Researcher: A leucine on one of the target's helices offers a hydrophobic foothold among mostly polar neighbours. The target is a DUF1904 family protein from an unclassified Mesoplasma, possibly just one domain, and the binder is a nanobody.

Target sequence: MPNIRIKGANKALVQSYATKISELSGLLNCSEDKIFIIDEGLETIYADAKVKNPVYVVVEWKQRRDQEQLMSQHLTQHFKDYSSSVRVTFRDFDNQWYINGIKS

Starting nanobody: EVQLVESGGGQVETGGSLRLSCQASGSTFSDLTMAWFRQRPGKEREFVATIASGNGKTTYGSSVKGRFTISRDNAKSTVYLQMNSLKPEDTAVYYCYALSALVESWGQGTQVTVSS

In silico complex, binder last:
């Protein structure tokens, strides 16, 4: 279940990324209903003055180490005209999901 | 910009084989993650296979795993899809897809028709 938490981009940019869930579900080989795009807001991220509009992304998912480069590329390409630094990190979870009170 | 040109589509009987090719131009091919998608009549476009840049990791859609093989030749800037044991359900337009941090591109599609 990929949860994609995006900081530092405006709502319109995050919403436009969400239109790519179908393509992403194919590339990651998972169901569309298992992907959340989470808009964590247009935050002030302080960086070197040469860094334009830094974007910070945390991807939470179950053991997909072989797909980290692909996920990072997909995010970076989407934000490339807005940001000069799209940082993506990964947090792996083992089977800890409860959906509507039921263990998935 | 990256331009992608698919070839190798055509008509084949059930149980037959085809090999699709997609040649890329306009970017460093070794940096591209390459994939195949297909669109069956009346259906949404669906994932078939991907081959990552770098380590070359491959992943397959469940309906094609064990029958299809994706591969790449970086010297020829070409990705391939070897399709074996074809079924009528494999009839679709097959699209090549390329991705890097700077590029996302789709090919024009090539028709594959599997007859009974």
């Amino acid at each position: 279940m990929p949860n994609i938490r995006i900081k530092g981009a405006n709502k319109a940019l995050v919403q436009s990324y969400a239109t790519k869930i179908s393509e992403l579900s194919g590339l990651l080989n998972c169901s569309e209903d298992k992907i959340f795009i989470i808009d964590e807001g247009l935050e002030t991220i302080y960086a070197d003055a040469k860094v334009k509009n830094p974007v910070y992304v945390v991807v939470e998912w179950k053991q997909r180490r072989d797909q980290e480069q692909l996920m990072s590329q997909h995010l970076t390409q989407h934000f490339k005209d807005y940001s000069s630094s799209v940082r993506v990190t990964f947090r792996d979870f083992d089977n800890q999901w409860y959906i509507n009170g039921i263990k998935s | 910009e990256v331009q992608l040109v698919e070839s190798g589509g055509g008509q084949v009987e059930t149980g037959g084989s085809l090999r699709l090719s997609c040649q890329a131009s306009g970017s460093t091919f070794s940096d591209l993650t390459m994939a195949w998608f297909r669109q069956r009549p009346g259906k949404e476009r669906e994932f078939v296979a991907t081959i990552a840049s770098g380590n070359g990791k491959t992943t397959y859609g469940s309906s094609v795993k064990g029958r299809f093989t994706i591969s790449r030749d970086n010297a020829k800037s070409t990705v391939y899809l070897q399709m074996n044991s074809l079924k009528p359900e494999d009839t679709a337009v097959y699209y090549c897809y390329a991705l890097s941090a700077l590029v996302e591109s789709w090919g024009q599609g090539t028709q594959v028709t599997v007859s009974s």

Numbering runs sequentially along each chain, with no antibody scheme. How do the two meet?

Modeller: Every structure and binding effect here is a prediction, not an experimental result. That leucine, L27, is covered by the binder's framework residues F37 and F47 and by Y97 in CDR3. The binder's CDR1 and CDR2 reach target residues from D66 to Q73, and CDR3 continues to Q77.

Researcher: The first trial is G54L/Y97I, in CDR2 and CDR3.

Modeller: The pair is expected to hurt. Binder G54 has no steady contact, while Y97 lies against target L27 and hydrogen-bonds to E23. Isoleucine cannot make that bond, but the variant has no reliable placement, and either replacement could be responsible. The starting design remains the baseline, our best so far.

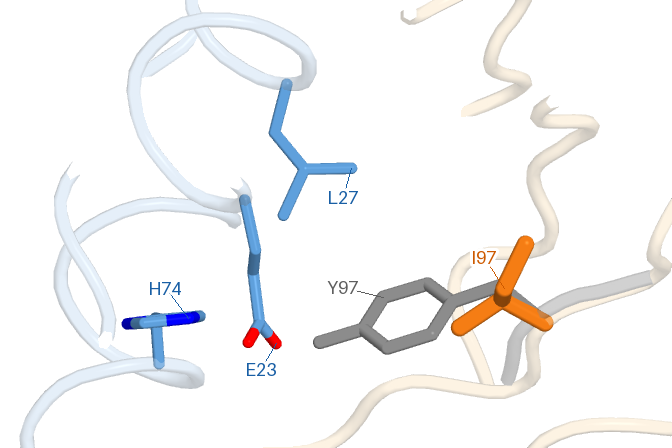
Y97I overlaid on the baseline pose near E23, L27 and H74, with the old side chain gray, the new one orange and target residues blue. These views use one predicted model apiece and draw its polar contacts as dashes; the text goes by what most predictions agree on, which may be fewer bonds.

Researcher: What about T33W in CDR1?

Modeller: It is expected to make little difference, so T33 stays. Tryptophan keeps threonine's hydrogen bond to target Q73 and adds contact with L70. However, binder S53 and L99 lose Q73, and F47 loses L27, which may cancel the gain.

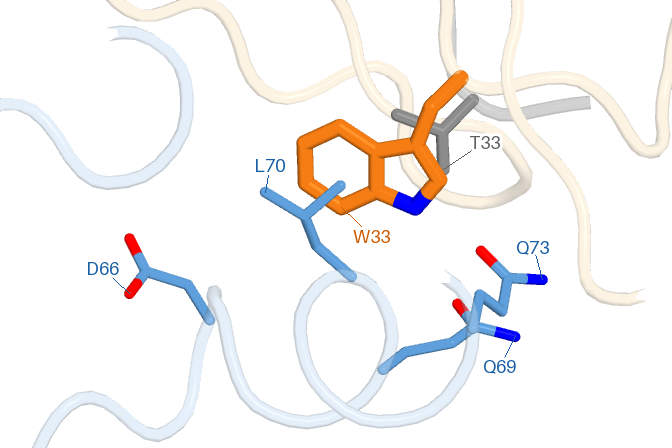
T33W beside target D66, Q69, L70 and Q73.

Researcher: And A52Q in CDR2 with A101S in CDR3?

Modeller: These are expected to help, and both enter the baseline. Binder A52 has no steady partner, whereas glutamine brushes target D66, Q67 and L70. S101 keeps a backbone hydrogen bond to Q77 but loses alanine's contact with T76. Nearby, binder N55 gains a bond to the backbone of D66, while T33 and S53 lose theirs to Q73. The longer glutamine may settle CDR2, though neither replacement can be credited alone.

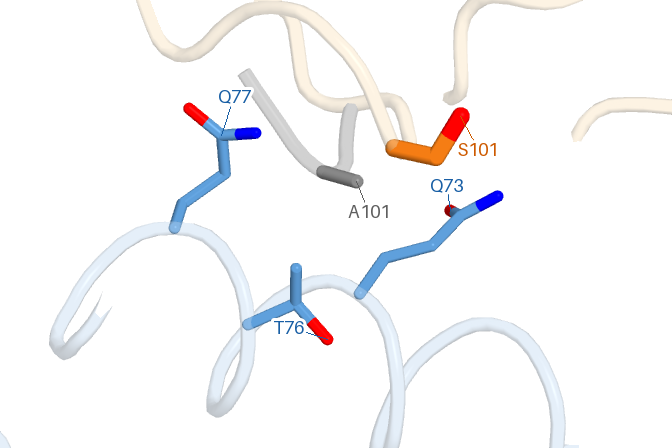
A101S with target Q73, T76 and Q77.

Researcher: How does T59M/Y97M fare, in CDR2 and CDR3?

Modeller: It is expected to hurt badly. In the baseline, binder T59 rests against target N29, in a loop, and Y97 against L27. With both methionines there is no dependable complex. A flexible chain may be a poor substitute for the flat ring, but the two effects are inseparable.

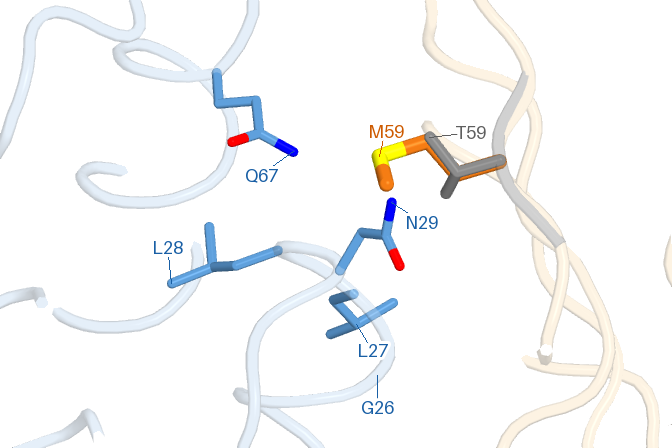
T59M overlaid on the baseline pose near target L27, L28 and N29.

Researcher: What of L99Q/S101A, both in CDR3?

Modeller: Again, expect this to hurt a great deal. Binder L99 lies across target Q73, H74 and Q77, and S101 bonds to Q77 through the backbone. The variant finds no clear position. Since the starting design accommodates alanine at 101, I suspect the loss of leucine's nonpolar surface.

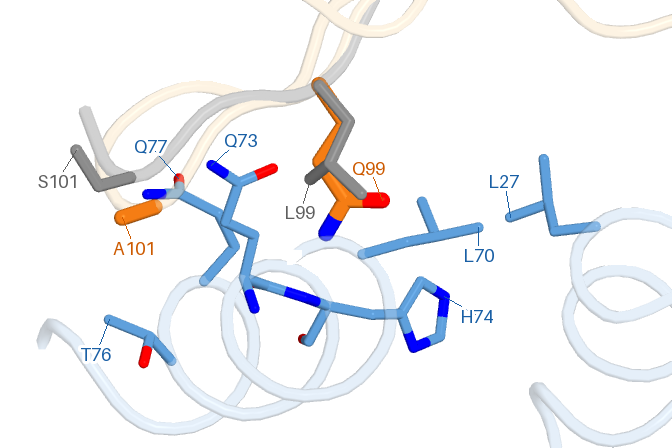
L99Q/S101A overlaid on the baseline pose near target Q73, H74, T76 and Q77.

Researcher: And Y97I by itself?

Modeller: On its own it is expected to hurt severely. The binder's tyrosine covers target L27, and with isoleucine the docking becomes uncertain. Hydrophobicity alone seems insufficient here, so the ring's reach and shape probably matter.

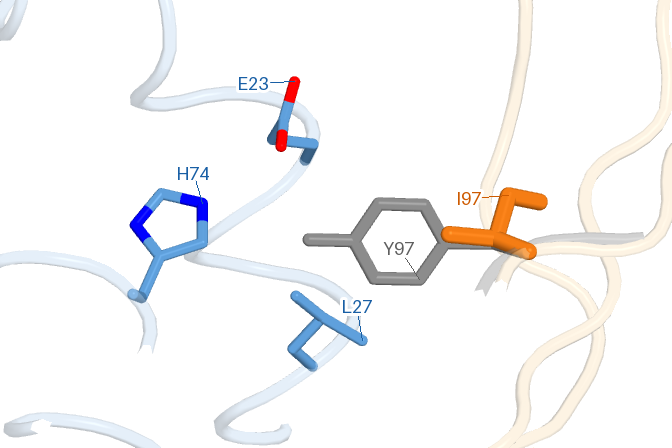
Y97I overlaid on the baseline pose near target E23, L27 and H74.

Researcher: Next is T33R/S100I, in CDR1 and CDR3.

Modeller: Together they are expected to hurt badly. Binder T33 now sits against target L70, while S100 only grazes Q73 and Q77. No trustworthy arrangement emerges for the variant. A charge beside L70 or extra bulk at 100 could each be the cause.

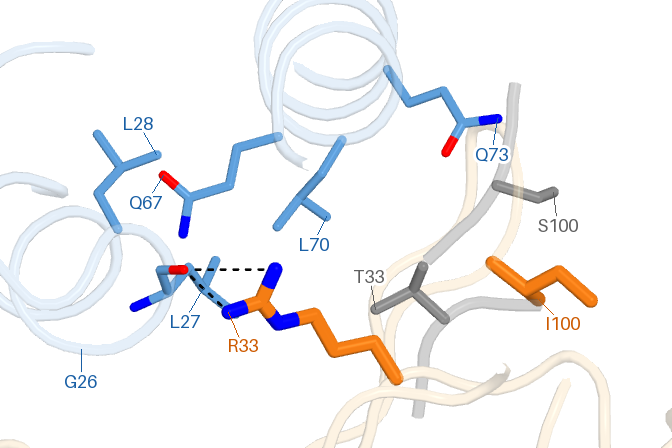
T33R/S100I with target L27, Q67, L70 and Q73.

Researcher: What happens with L102A in CDR3?

Modeller: It is expected to be roughly neutral, and the baseline keeps leucine. Either side chain only skims target Q77, suggesting that the leucine contributes little.

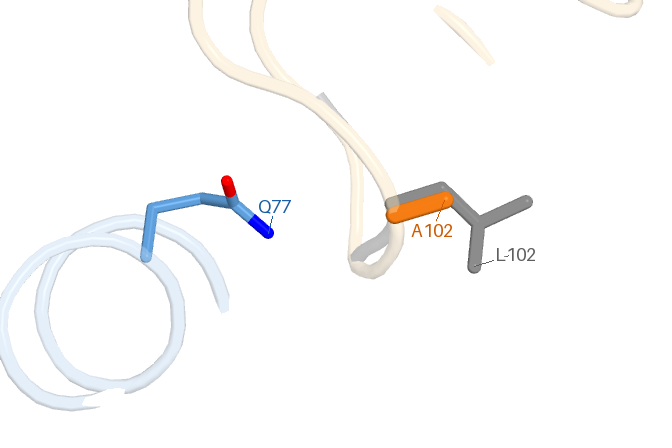
L102A beside target Q77.

Researcher: And Y97E/S101L, in the same loop?

Modeller: That combination is expected to hurt greatly. The baseline has Y97 against target L27 and S101's backbone bonded to Q77, but the variant cannot be placed with confidence. Glutamate would put a negative charge near L27 and acidic E23, a plausible mismatch. The leucine's share is unknown.

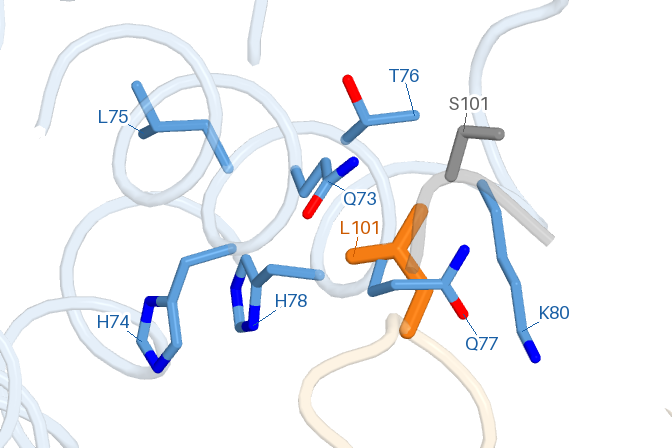
S101L overlaid on the baseline pose near target T76, Q77 and K80.

Researcher: How about S53P in CDR2 with S101P in CDR3?

Modeller: The prolines are expected to hurt substantially. Binder S53 lightly touches target Q69, and S101 has its backbone bond to Q77. Proline restricts the backbone and lacks an amide hydrogen, so either loop might be disturbed. The variant's placement is too uncertain to tell which.

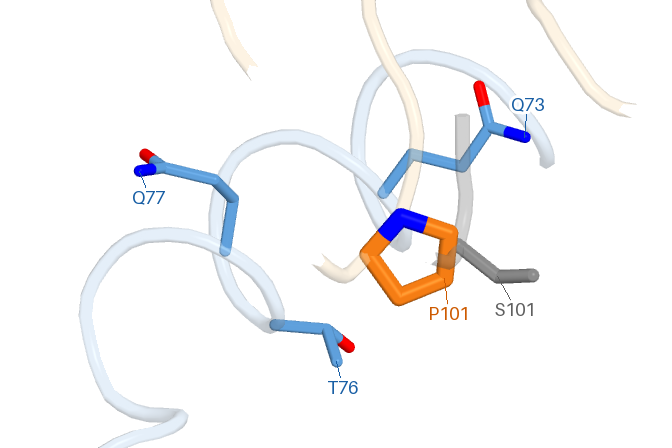
S101P with target Q73, T76 and Q77.

Researcher: What does K57Y/L102Y do, in CDR2 and CDR3?

Modeller: It is expected to help, and both tyrosines join the baseline. Binder 57 gives up a salt bridge with target D66 but lays its ring against D66 and Q67. Position 102 goes from skimming Q77 to resting on K80. Binder D31 and T33 gain hydrogen bonds to Q73, and S53 to Q69, while T59 leaves N29 and the backbone bonds to Q77 disappear. Broad rings may suit these polar helix surfaces, but the credit belongs to the pair.

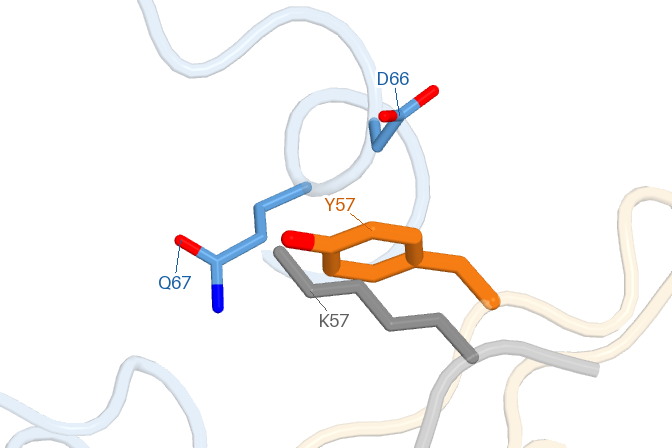
K57Y beside target D66 and Q67.

Researcher: And S100E in CDR3?

Modeller: This replacement is expected to hurt badly. Like serine, glutamate only grazes target Q73 and Q77, so its own contacts don't explain the result. Binder D31 and S53 lose their hydrogen bonds to Q73, which hints at an indirect disturbance, although Y97 gains contact with E23.

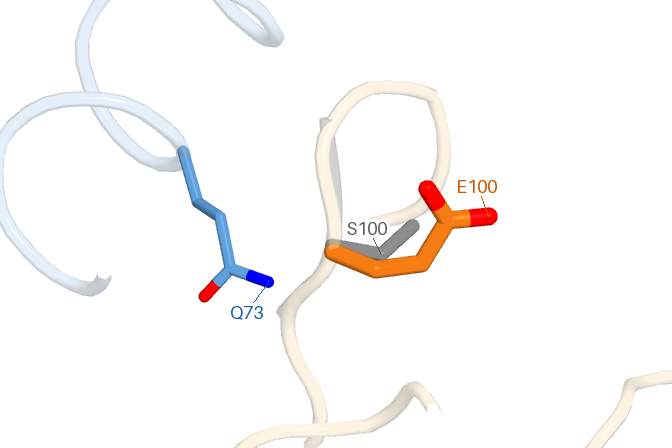
S100E near target Q73.

Researcher: What about T50E in CDR2 with L99A in CDR3?

Modeller: They are expected to hurt considerably, and the nanobody docks differently. Binder T50 lightly touches target L27 and L70, whereas E50 hydrogen-bonds to S16 and forms a salt bridge with K20. Position 99 leaves Q73, H74 and Q77 and merely brushes D81. Charge beside the target's leucines, a smaller side chain at 99, or both may unseat the original arrangement.

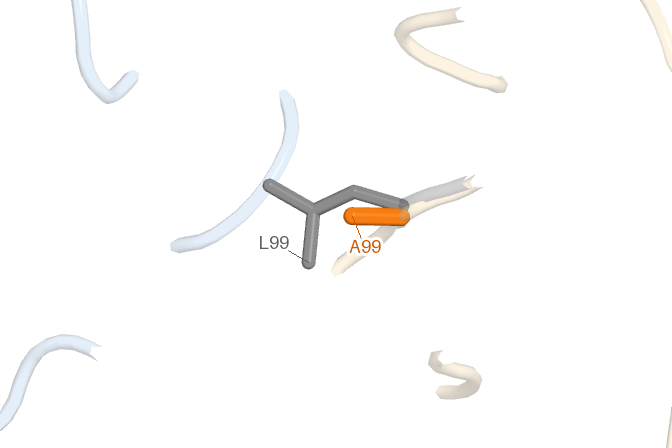
L99A with the old binder overlaid on the new pose, and no target residue close enough to draw.

Researcher: And E104H in CDR3?

Modeller: Histidine is expected to help, and it goes into the baseline. The binder's glutamate forms a salt bridge with target K20 but also sits near the like-charged E23. Histidine gives up the bridge, hydrogen-bonds to E23, lies against it and keeps contact with Q77. Binder Y97 also gains packing with E23, while L99 loses Q77. Turning a repulsion into a hydrogen bond probably outweighs those losses.

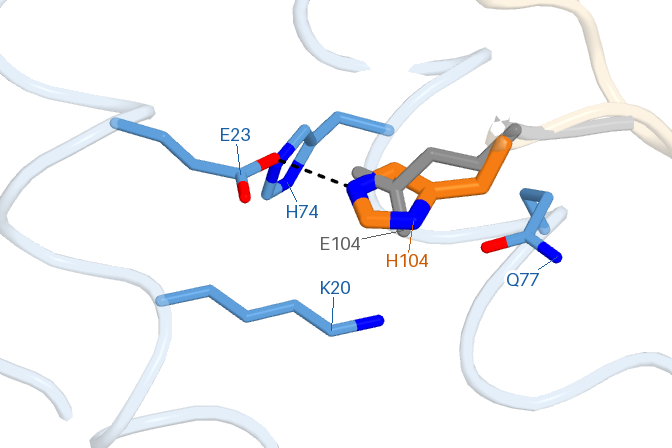
E104H among target K20, E23, H74 and Q77.

Researcher: How does S100R fare in that loop?

Modeller: It is expected to hurt badly. The serine is scarcely in contact with target Q73 and Q77, yet arginine leaves no convincing pose. With glutamate also doing poorly, size seems a likelier problem than the sign of the charge.

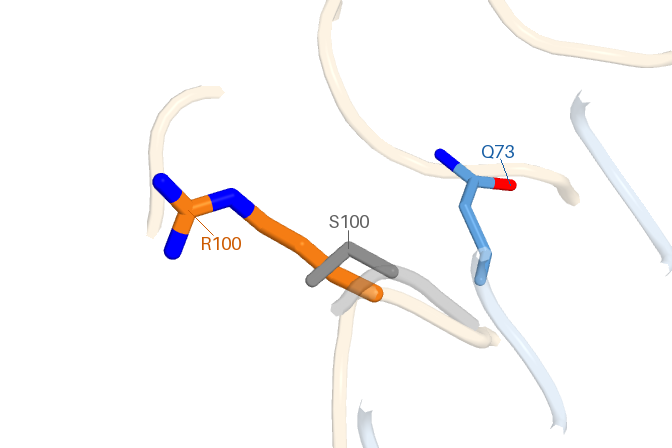
S100R overlaid on the baseline pose near target Q73.

Researcher: And Y57K/Y97I, in CDR2 and CDR3?

Modeller: Expect those to hurt a lot. Binder Y57 lies against target D66 and Q67, while Y97 contacts L27 and E23 and hydrogen-bonds to the latter. Without them, the binder has no reliable placement. Earlier baselines accommodate K57, and Y97I is damaging alone, so position 97 is the likelier cause.

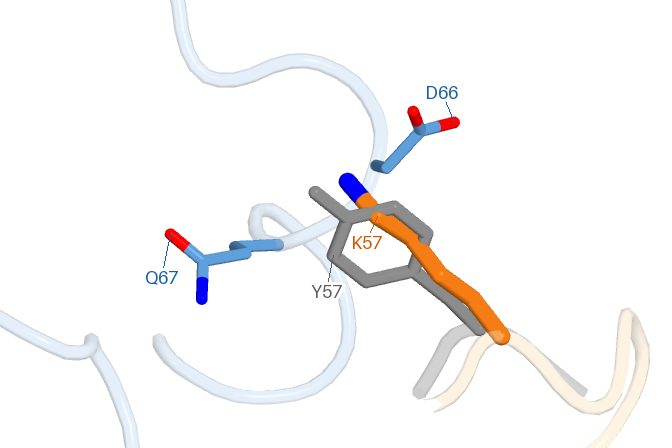
Y57K overlaid on the baseline pose near target D66 and Q67.

Researcher: Which design comes out best overall?

Modeller: The one carrying A52Q/K57Y/A101S/L102Y/E104H. It is predicted to bind far better than the start, with moderate confidence in its interface.

Final nanobody: EVQLVESGGGQVETGGSLRLSCQASGSTFSDLTMAWFRQRPGKEREFVATIQSGNGYTTYGSSVKGRFTISRDNAKSTVYLQMNSLKPEDTAVYYCYALSSYVHSWGQGTQVTVSS

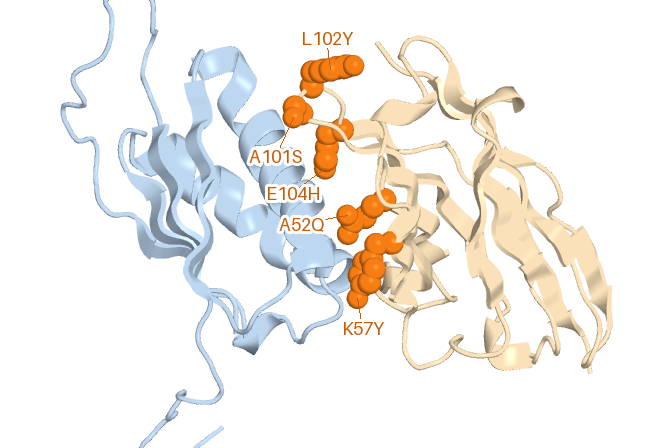
The final complex, with the target pale blue, the binder pale orange and side chains that differ from the start as orange spheres.

Researcher: So what does this target want from a binder?

Modeller: The predictions favor aromatic cover for target L27 from binder F37, F47 and especially Y97, with hydrophobic L99 against Q73 and H74. Target E23 suits hydrogen-bonding rings, as in binder Y97 and H104. Along target D66 to Q73, they favor uncharged partners: T33, Q52, S53 and N55 for hydrogen bonds, and Y57 for packing. Binder S101 and Y102 each arrive in a pair, so their individual value is uncertain.

They argue against replacing Y97, enlarging S100 or placing an acid beside target E23. More tentatively, since the evidence comes from paired replacements, they also disfavor a small or polar residue at binder 99, prolines at 53 and 101, and charges facing the target's L27 and L70.